Q: What is the target?

A: It is a zinc finger DksA/TraR C4-type domain-containing protein from the Patescibacteria group.

Q: The target sequence is: MTKDELKKLDDDLAQEEKVIRNQLSSIAKENPLVKGDFDVVVEDLGKSQEDAAQEAGDLDRDQALVDALERRLKEITSTRQKIKSGKYGKCDNCASEISVARLKAMPVASLCISCAQKPR

The starting 70-residue minibinder is: SNYDDEEEIDRLIDEIIEFLKKNLGFEDDDSAETRFLFREVRAFLRIFALGLGLGGLELRKREFEALAAQ

Predicted complex (target, then binder):
């Protein structure tokens, strides 16, 4: 990819990162000691035992959403770091070039297709 | 409610995948490599939709369309 194409990709990833961080901030708080680690904000309203059990179930679902957003955020920030260090487009496992078609369909792809198909 | 948007999310993901296939030259490519690639793309778009909902997925579609127009 050209330097101009990489800059456009980085700008697009920055925009997506901003959107994800805004969504995470509406339902969770970032751990001040671990960047990129978010926990759902819990409200204790002094409810009955039955309401507390239902609330715990809803919290588990919200935490699953937060975990998915965290994974996406980590993929974005890792890809942006690879762009800055000149390693974008190289497989993290075998260092081979990742195909252009694969990168255009999945800009955060970290593995070539051969390594992506291996267990682990 | 809006949480019953699962069919709409799946339909939008299908639209994005068909758009990508057309614009990247995969329309009639039924190779194992291409099927694997778009299975991964579908999984990626589902995680994206889980995080950003239908509105975020529509924004992502517009970004792909803008790139293709240039």
């Amino acid at each position: 990819m050209t330097k101009d194409e990489l800059k456009k990709l980085d700008d697009d990833l920055a925009q997506e990162e901003k959107v994800i961080r805004n969504q995470l901030s509406s339902i969770a708080k970032e751990n001040p000691l671990v960047k990129g680690d978010f926990d759902v904000v819990v409200e204790d309203l002094g409810k009955s035992q039955e309401d507390a059990a239902q609330e715990a179930g809803d919290l588990d679902r919200d935490q699953a959403l937060v975990d998915a957003l965290e994974r996406r955020l980590k993929e974005i920030t890792s890809t942006r770091q690879k762009i800055k260090s000149g390693k974008y487009g190289k497989c993290d496992n075998c260092a081979s070039e990742i195909s252009v078609a694969r990168l255009k369909a999945m800009p955060v792809a970290s593995l070539c297709i051969s390594c992506a198909q291996k267990p682990r | 409610s809006n949480y019953d948007d699962e069919e709409e999310i799946d339909r939008l993901i299908d639209e994005i995948i068909e758009f990508l296939k057309k614009n990247l030259g995969f329309e009639d490519d039924d190779s194992a490599e291409t099927r694997f690639l778009f299975r991964e793309v579908r999984a990626f778009l589902r995680i994206f939709a889980l995080g950003l909902g239908l509105g975020g997925l529509e924004l992502r579609k517009r970004e792909f369309e803008a790139l293709a127009a240039q």

Where do they meet?

A: The site is mostly helical. It mixes nonpolar target residues, including V19, L65, A105, I113 and the loop residue M106, with charged ones such as E16, R72 and R102. All structures and binding effects here are computed, and none has been checked by experiment.

Q: What is the expected binding outcome of the first trial, L37->F in binder helix 2?

A: Probably improved binding. Phenylalanine keeps leucine's contacts with target R102 and A105 and also reaches M106, so the larger ring may fill this patch better. Nearby packing shifts too. F37 is carried forward.

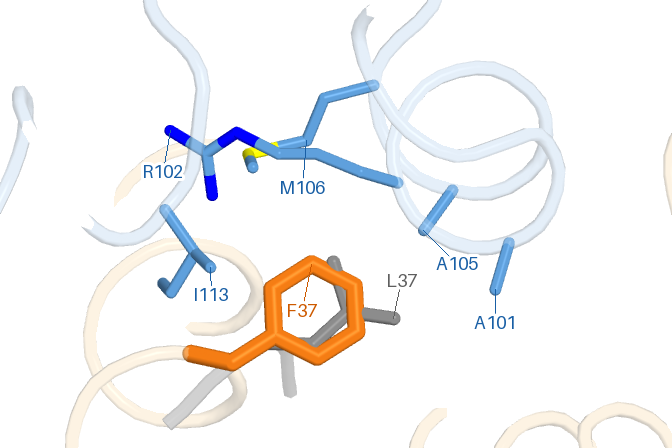
L37->F near target R102, A105 and M106, with the old side chain gray, the new one orange and target residues blue. In every panel, a dashed line is a polar contact in that particular model; a bond that most other predictions lack is treated as absent in the text.

Q: Tell me whether A32->L, in helix 2, affects binding.

A: It seems to: predicted binding weakens. Alanine grazes target Q117, while leucine finds no lasting partner, apparently adding bulk without useful packing. A32 stays.

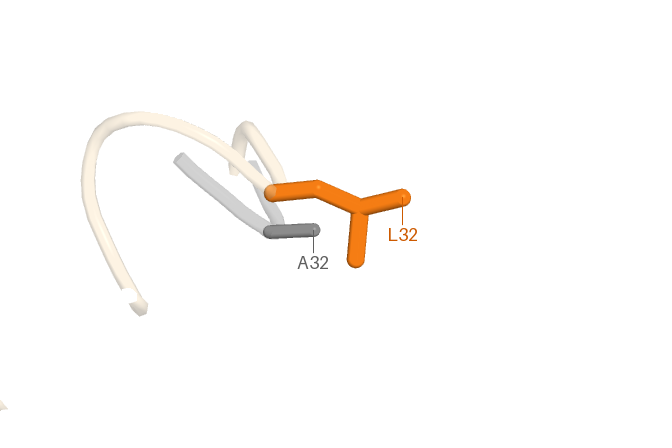
A32->L, with no target residue near enough to draw.

Q: Would F44->N, in helix 2, be considered affinity-maturing?

A: Yes, predicted affinity rises greatly. Phenylalanine lies against target R72 and M106, whereas asparagine touches only M106. A small polar group may suit this partly charged area, though the contacts alone don't explain the gain. N44 joins F37.

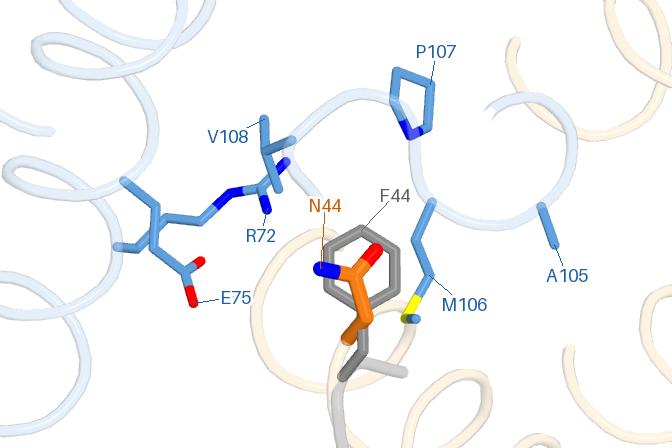
F44->N near target R72, E75 and M106.

Q: How does E63->I, in helix 3, compare with the best design so far?

A: It probably underperforms badly. Glutamate forms a salt bridge with target K8, despite the like charge of target D12 nearby. The isoleucine variant cannot be placed reliably, so blaming the lost charge pair is an inference. E63 stays.

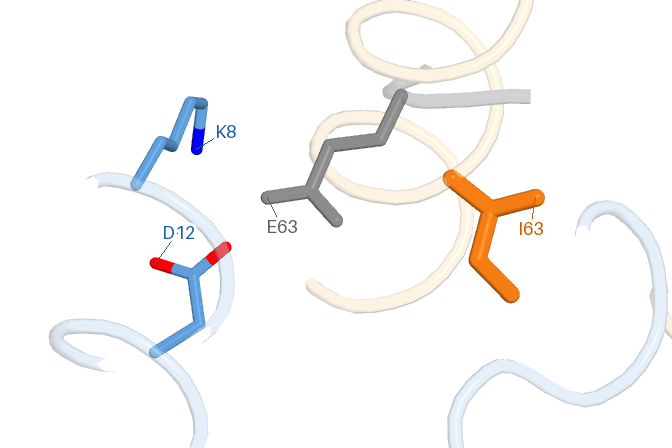
E63->I overlaid on the earlier design's pose, near target K8 and D12.

Q: What is expected of F64->L, also in helix 3?

A: Probably improved binding. Phenylalanine brushes target K104 and A105, leucine brushes only K104, and binder F26 loses contact with target A101. These changes don't account for the improvement. L64 is carried forward.

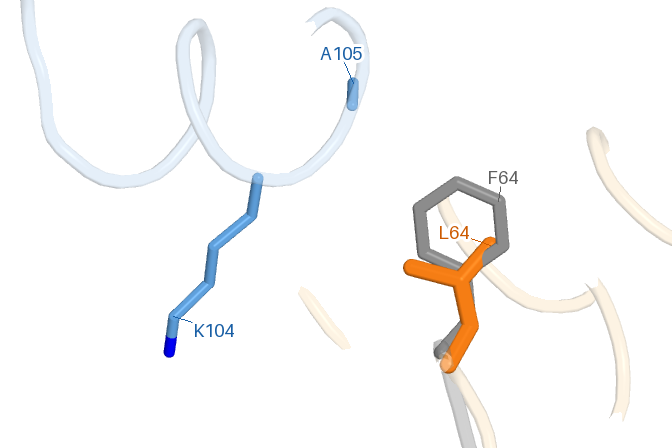
F64->L near target K104 and A105.

Q: Does F36->N, in helix 2, affect binding?

A: It seems to: predicted binding weakens sharply. The ring rests on target I113, A116 and Q117, but asparagine retains only Q117. A new backbone hydrogen bond between binder E33 and target Q117 apparently cannot repay the lost nonpolar packing. F36 stays.

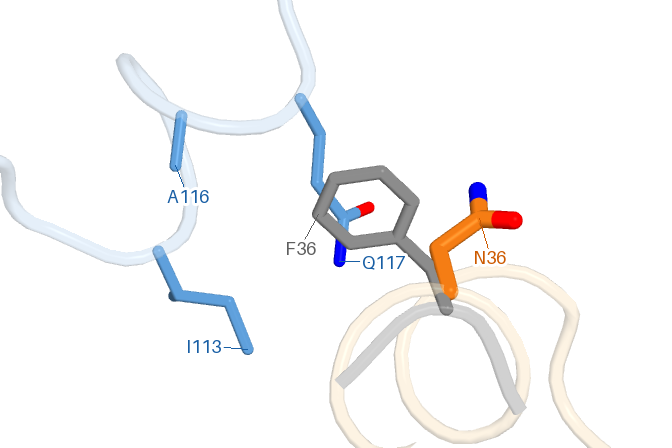
F36->N near target I113, A116 and Q117.

Q: Would L50->I, in helix 2, mature affinity?

A: No, it erodes predicted affinity. Both side chains touch target L65, but the backbone hydrogen bond to target Q23 disappears. Branching nearer the main chain may shift the backbone. L50 stays.

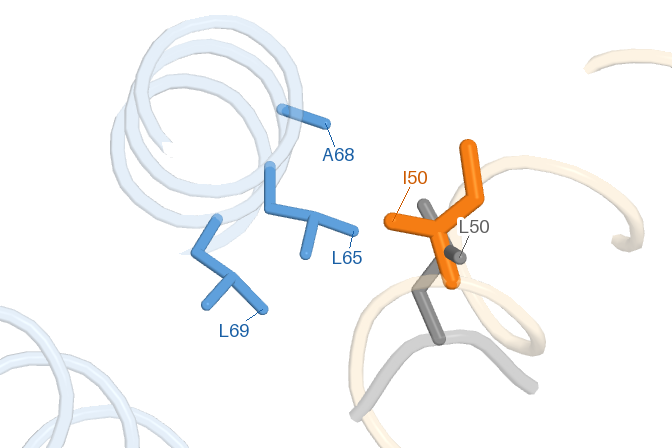
L50->I near target L65, A68 and L69.

Q: Evaluate N44->Q against the best design so far.

A: It probably underperforms. Both amides contact target M106, and binder L24 and F26 regain contacts with target K104 and A101. The extra length may fit less well, but the contacts show no clear cause. N44 stays.

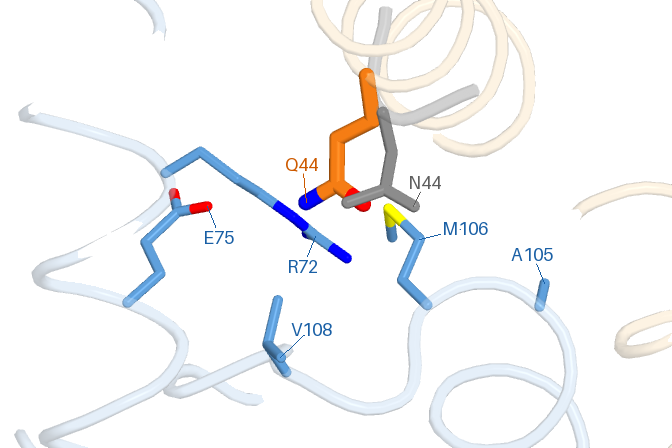
N44->Q near target R72, E75 and M106.

Q: What is the expected outcome of N44->E?

A: Probably diminished binding. Glutamate leaves target M106 to form a salt bridge with target R72, while binder E63 loses its bridge to target K8. The new charge pair seems not to cover those losses, so N44 remains.

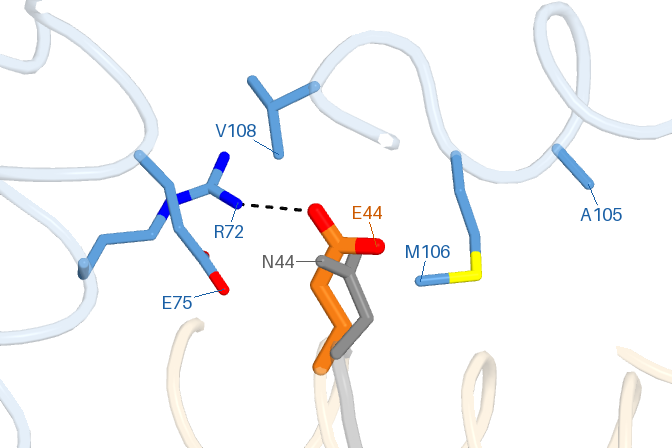
N44->E near target R72, E75 and M106.

Q: Tell me whether F36->Q affects binding.

A: It seems to: modelled binding is much weaker. Like asparagine, glutamine keeps target Q117 but gives up I113 and A116. A longer amide appears no better at covering this nonpolar surface. F36 is kept.

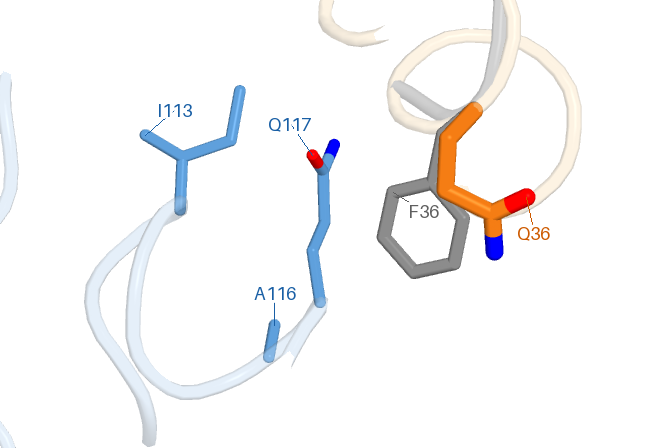
F36->Q near target I113, A116 and Q117.

Q: Would L50->V be an affinity-maturing replacement?

A: No, computed affinity falls. Valine keeps target L65 and adds L69, yet loses the backbone hydrogen bond to target Q23, as isoleucine does. That bond may matter more than the added contact. L50 remains.

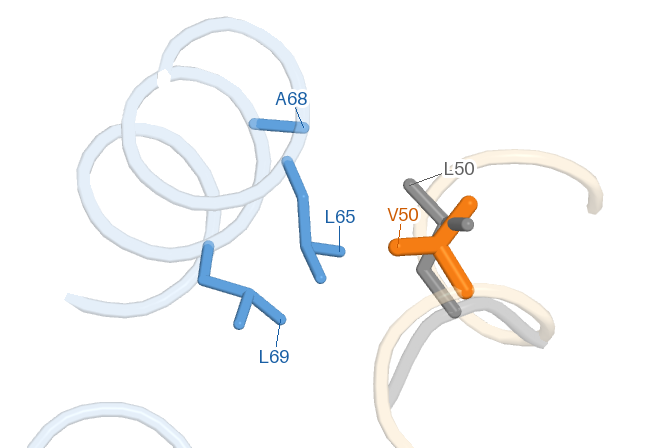
L50->V near target L65, A68 and L69.

Q: How does F37->R compare with the best design so far?

A: It probably falls far short. Phenylalanine now sits against target R102, A105, M106 and I113, whereas the arginine variant has no dependable bound arrangement. A positive charge plausibly suits neither the nonpolar patch nor neighbouring R102. F37 stays.

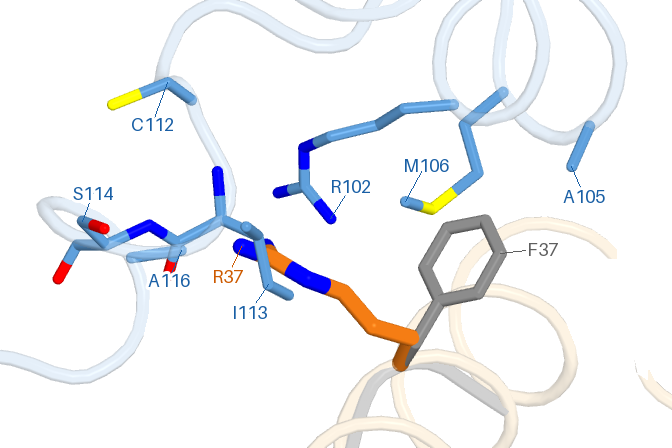
F37->R overlaid on the earlier design's pose, near target R102, A105, M106 and I113.

Q: What is expected of L52->H, in helix 2?

A: Probably diminished binding. Leucine touches target E16 and V19, while histidine hydrogen-bonds to E16 and leaves V19. The links from binder L50 to target Q23 and binder E63 to target K8 also vanish, and together these losses may outweigh the new bond. L52 stays.

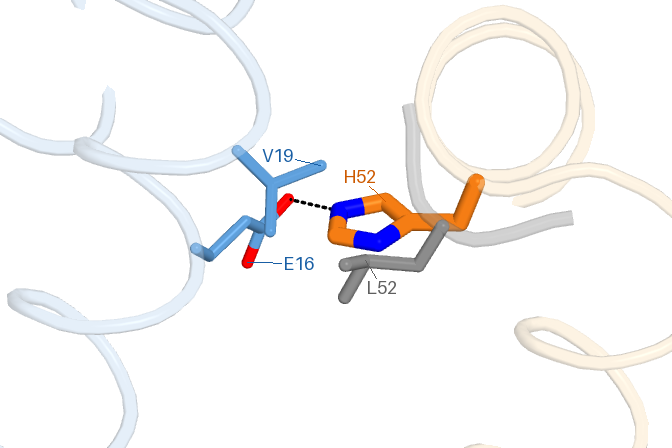
L52->H near target E16 and V19.

Q: Does F36->I affect binding?

A: It seems to: predicted binding weakens. Isoleucine also loses target I113 and A116 while keeping Q117. It costs less than the amides, perhaps through its nonpolar bulk, but F36 remains.

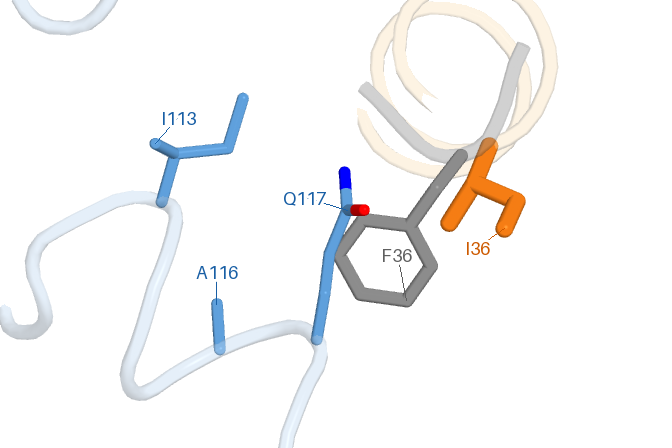
F36->I near target I113, A116 and Q117.

Q: Would L50->R mature affinity?

A: No, predicted affinity drops steeply. Arginine still touches target L65 but lacks the backbone hydrogen bond to target Q23. Isoleucine and valine lose that too, so the extra penalty may come from placing a charge beside the target's leucines. L50 is kept.

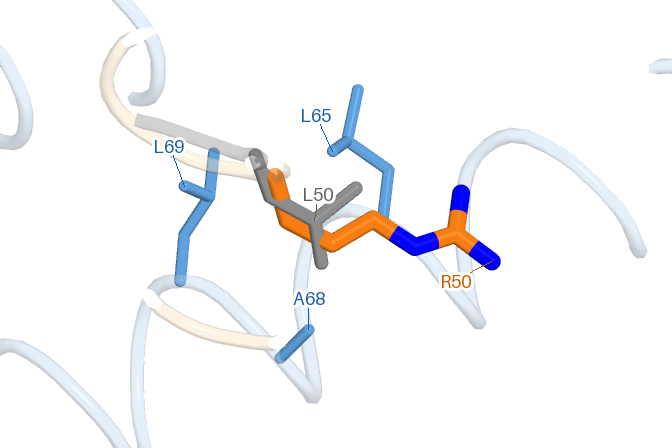
L50->R near target L65, A68 and L69.

Q: Evaluate L52->Y against the best design so far.

A: It probably underperforms by a wide margin. Tyrosine preserves the contacts with target E16 and V19, but binder E63 loses its salt bridge to target K8, as with histidine. A ring here may nudge the binder out of position, though the size of the drop is unexplained. L52 remains.

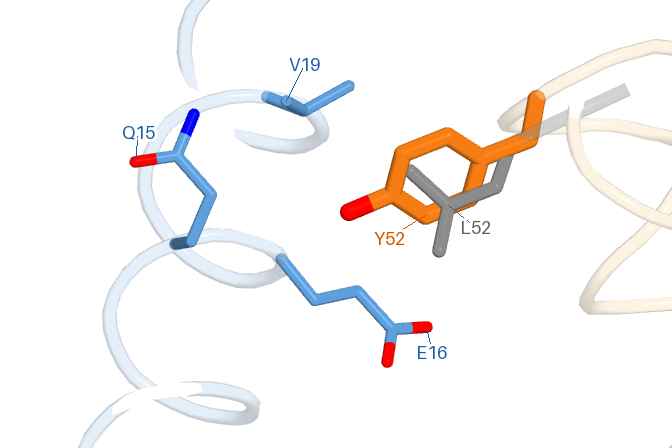
L52->Y near target Q15, E16 and V19.

Q: What is the expected outcome of F36->V?

A: Probably greatly diminished binding. Valine holds target Q117 but misses I113 and A116. Its smaller size may be why it fares worse than isoleucine, although both touch the same residue. F36 stays.

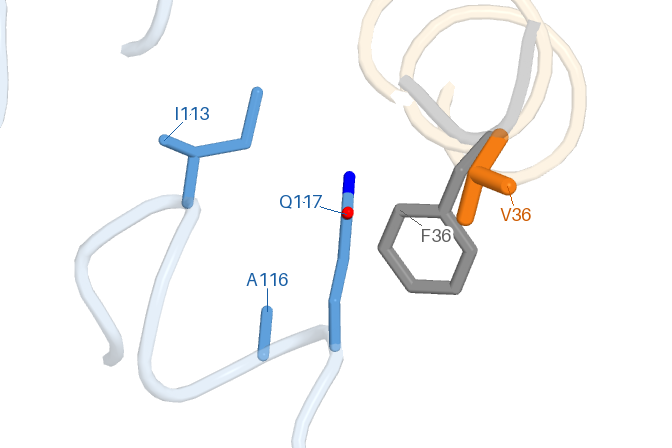
F36->V near target I113, A116 and Q117.

Q: Which design ranks best overall?

A: The one combining L37->F, F44->N and F64->L. Its interface is confidently modelled, and it is predicted to bind far better than the start.

Its sequence is: SNYDDEEEIDRLIDEIIEFLKKNLGFEDDDSAETRFFFREVRANLRIFALGLGLGGLELRKRELEALAAQ

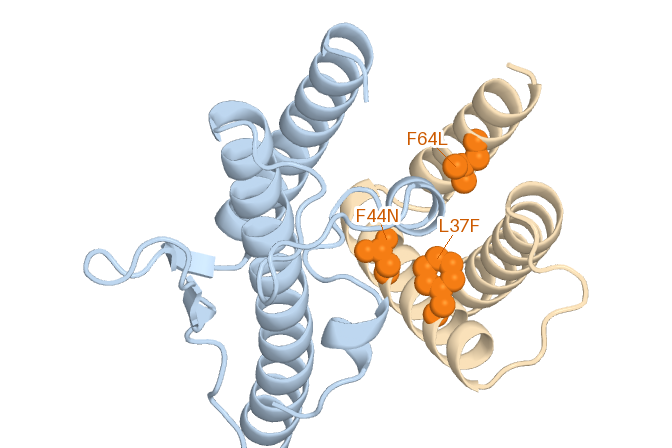
The final complex, with the target pale blue, the binder pale orange and the side chains from L37->F, F44->N and F64->L as orange spheres.

Q: What does this target want from a binder?

A: The predictions favor an interface carried mainly by binder helix 2. Phenylalanines at 36 and 37 cover the target's A105, M106, I113 and A116, and compact asparagine at 44 sits against M106. Leucines at 50 and 52 meet target L65 and V19, with a backbone hydrogen bond from 50 to target Q23. Binder glutamates at 63 and 40 pair with target K8 and R102, though no trial varies 40. At binder position 64, leucine is preferred to phenylalanine.

In the binder, the predictions argue against smaller or polar residues at 36, arginine at 37 or 50, branching near the backbone at 50, rings at 52, larger side chains at 44, leucine at 32 and isoleucine at 63. A new hydrogen bond or salt bridge seems a poor trade here when it costs existing nonpolar packing.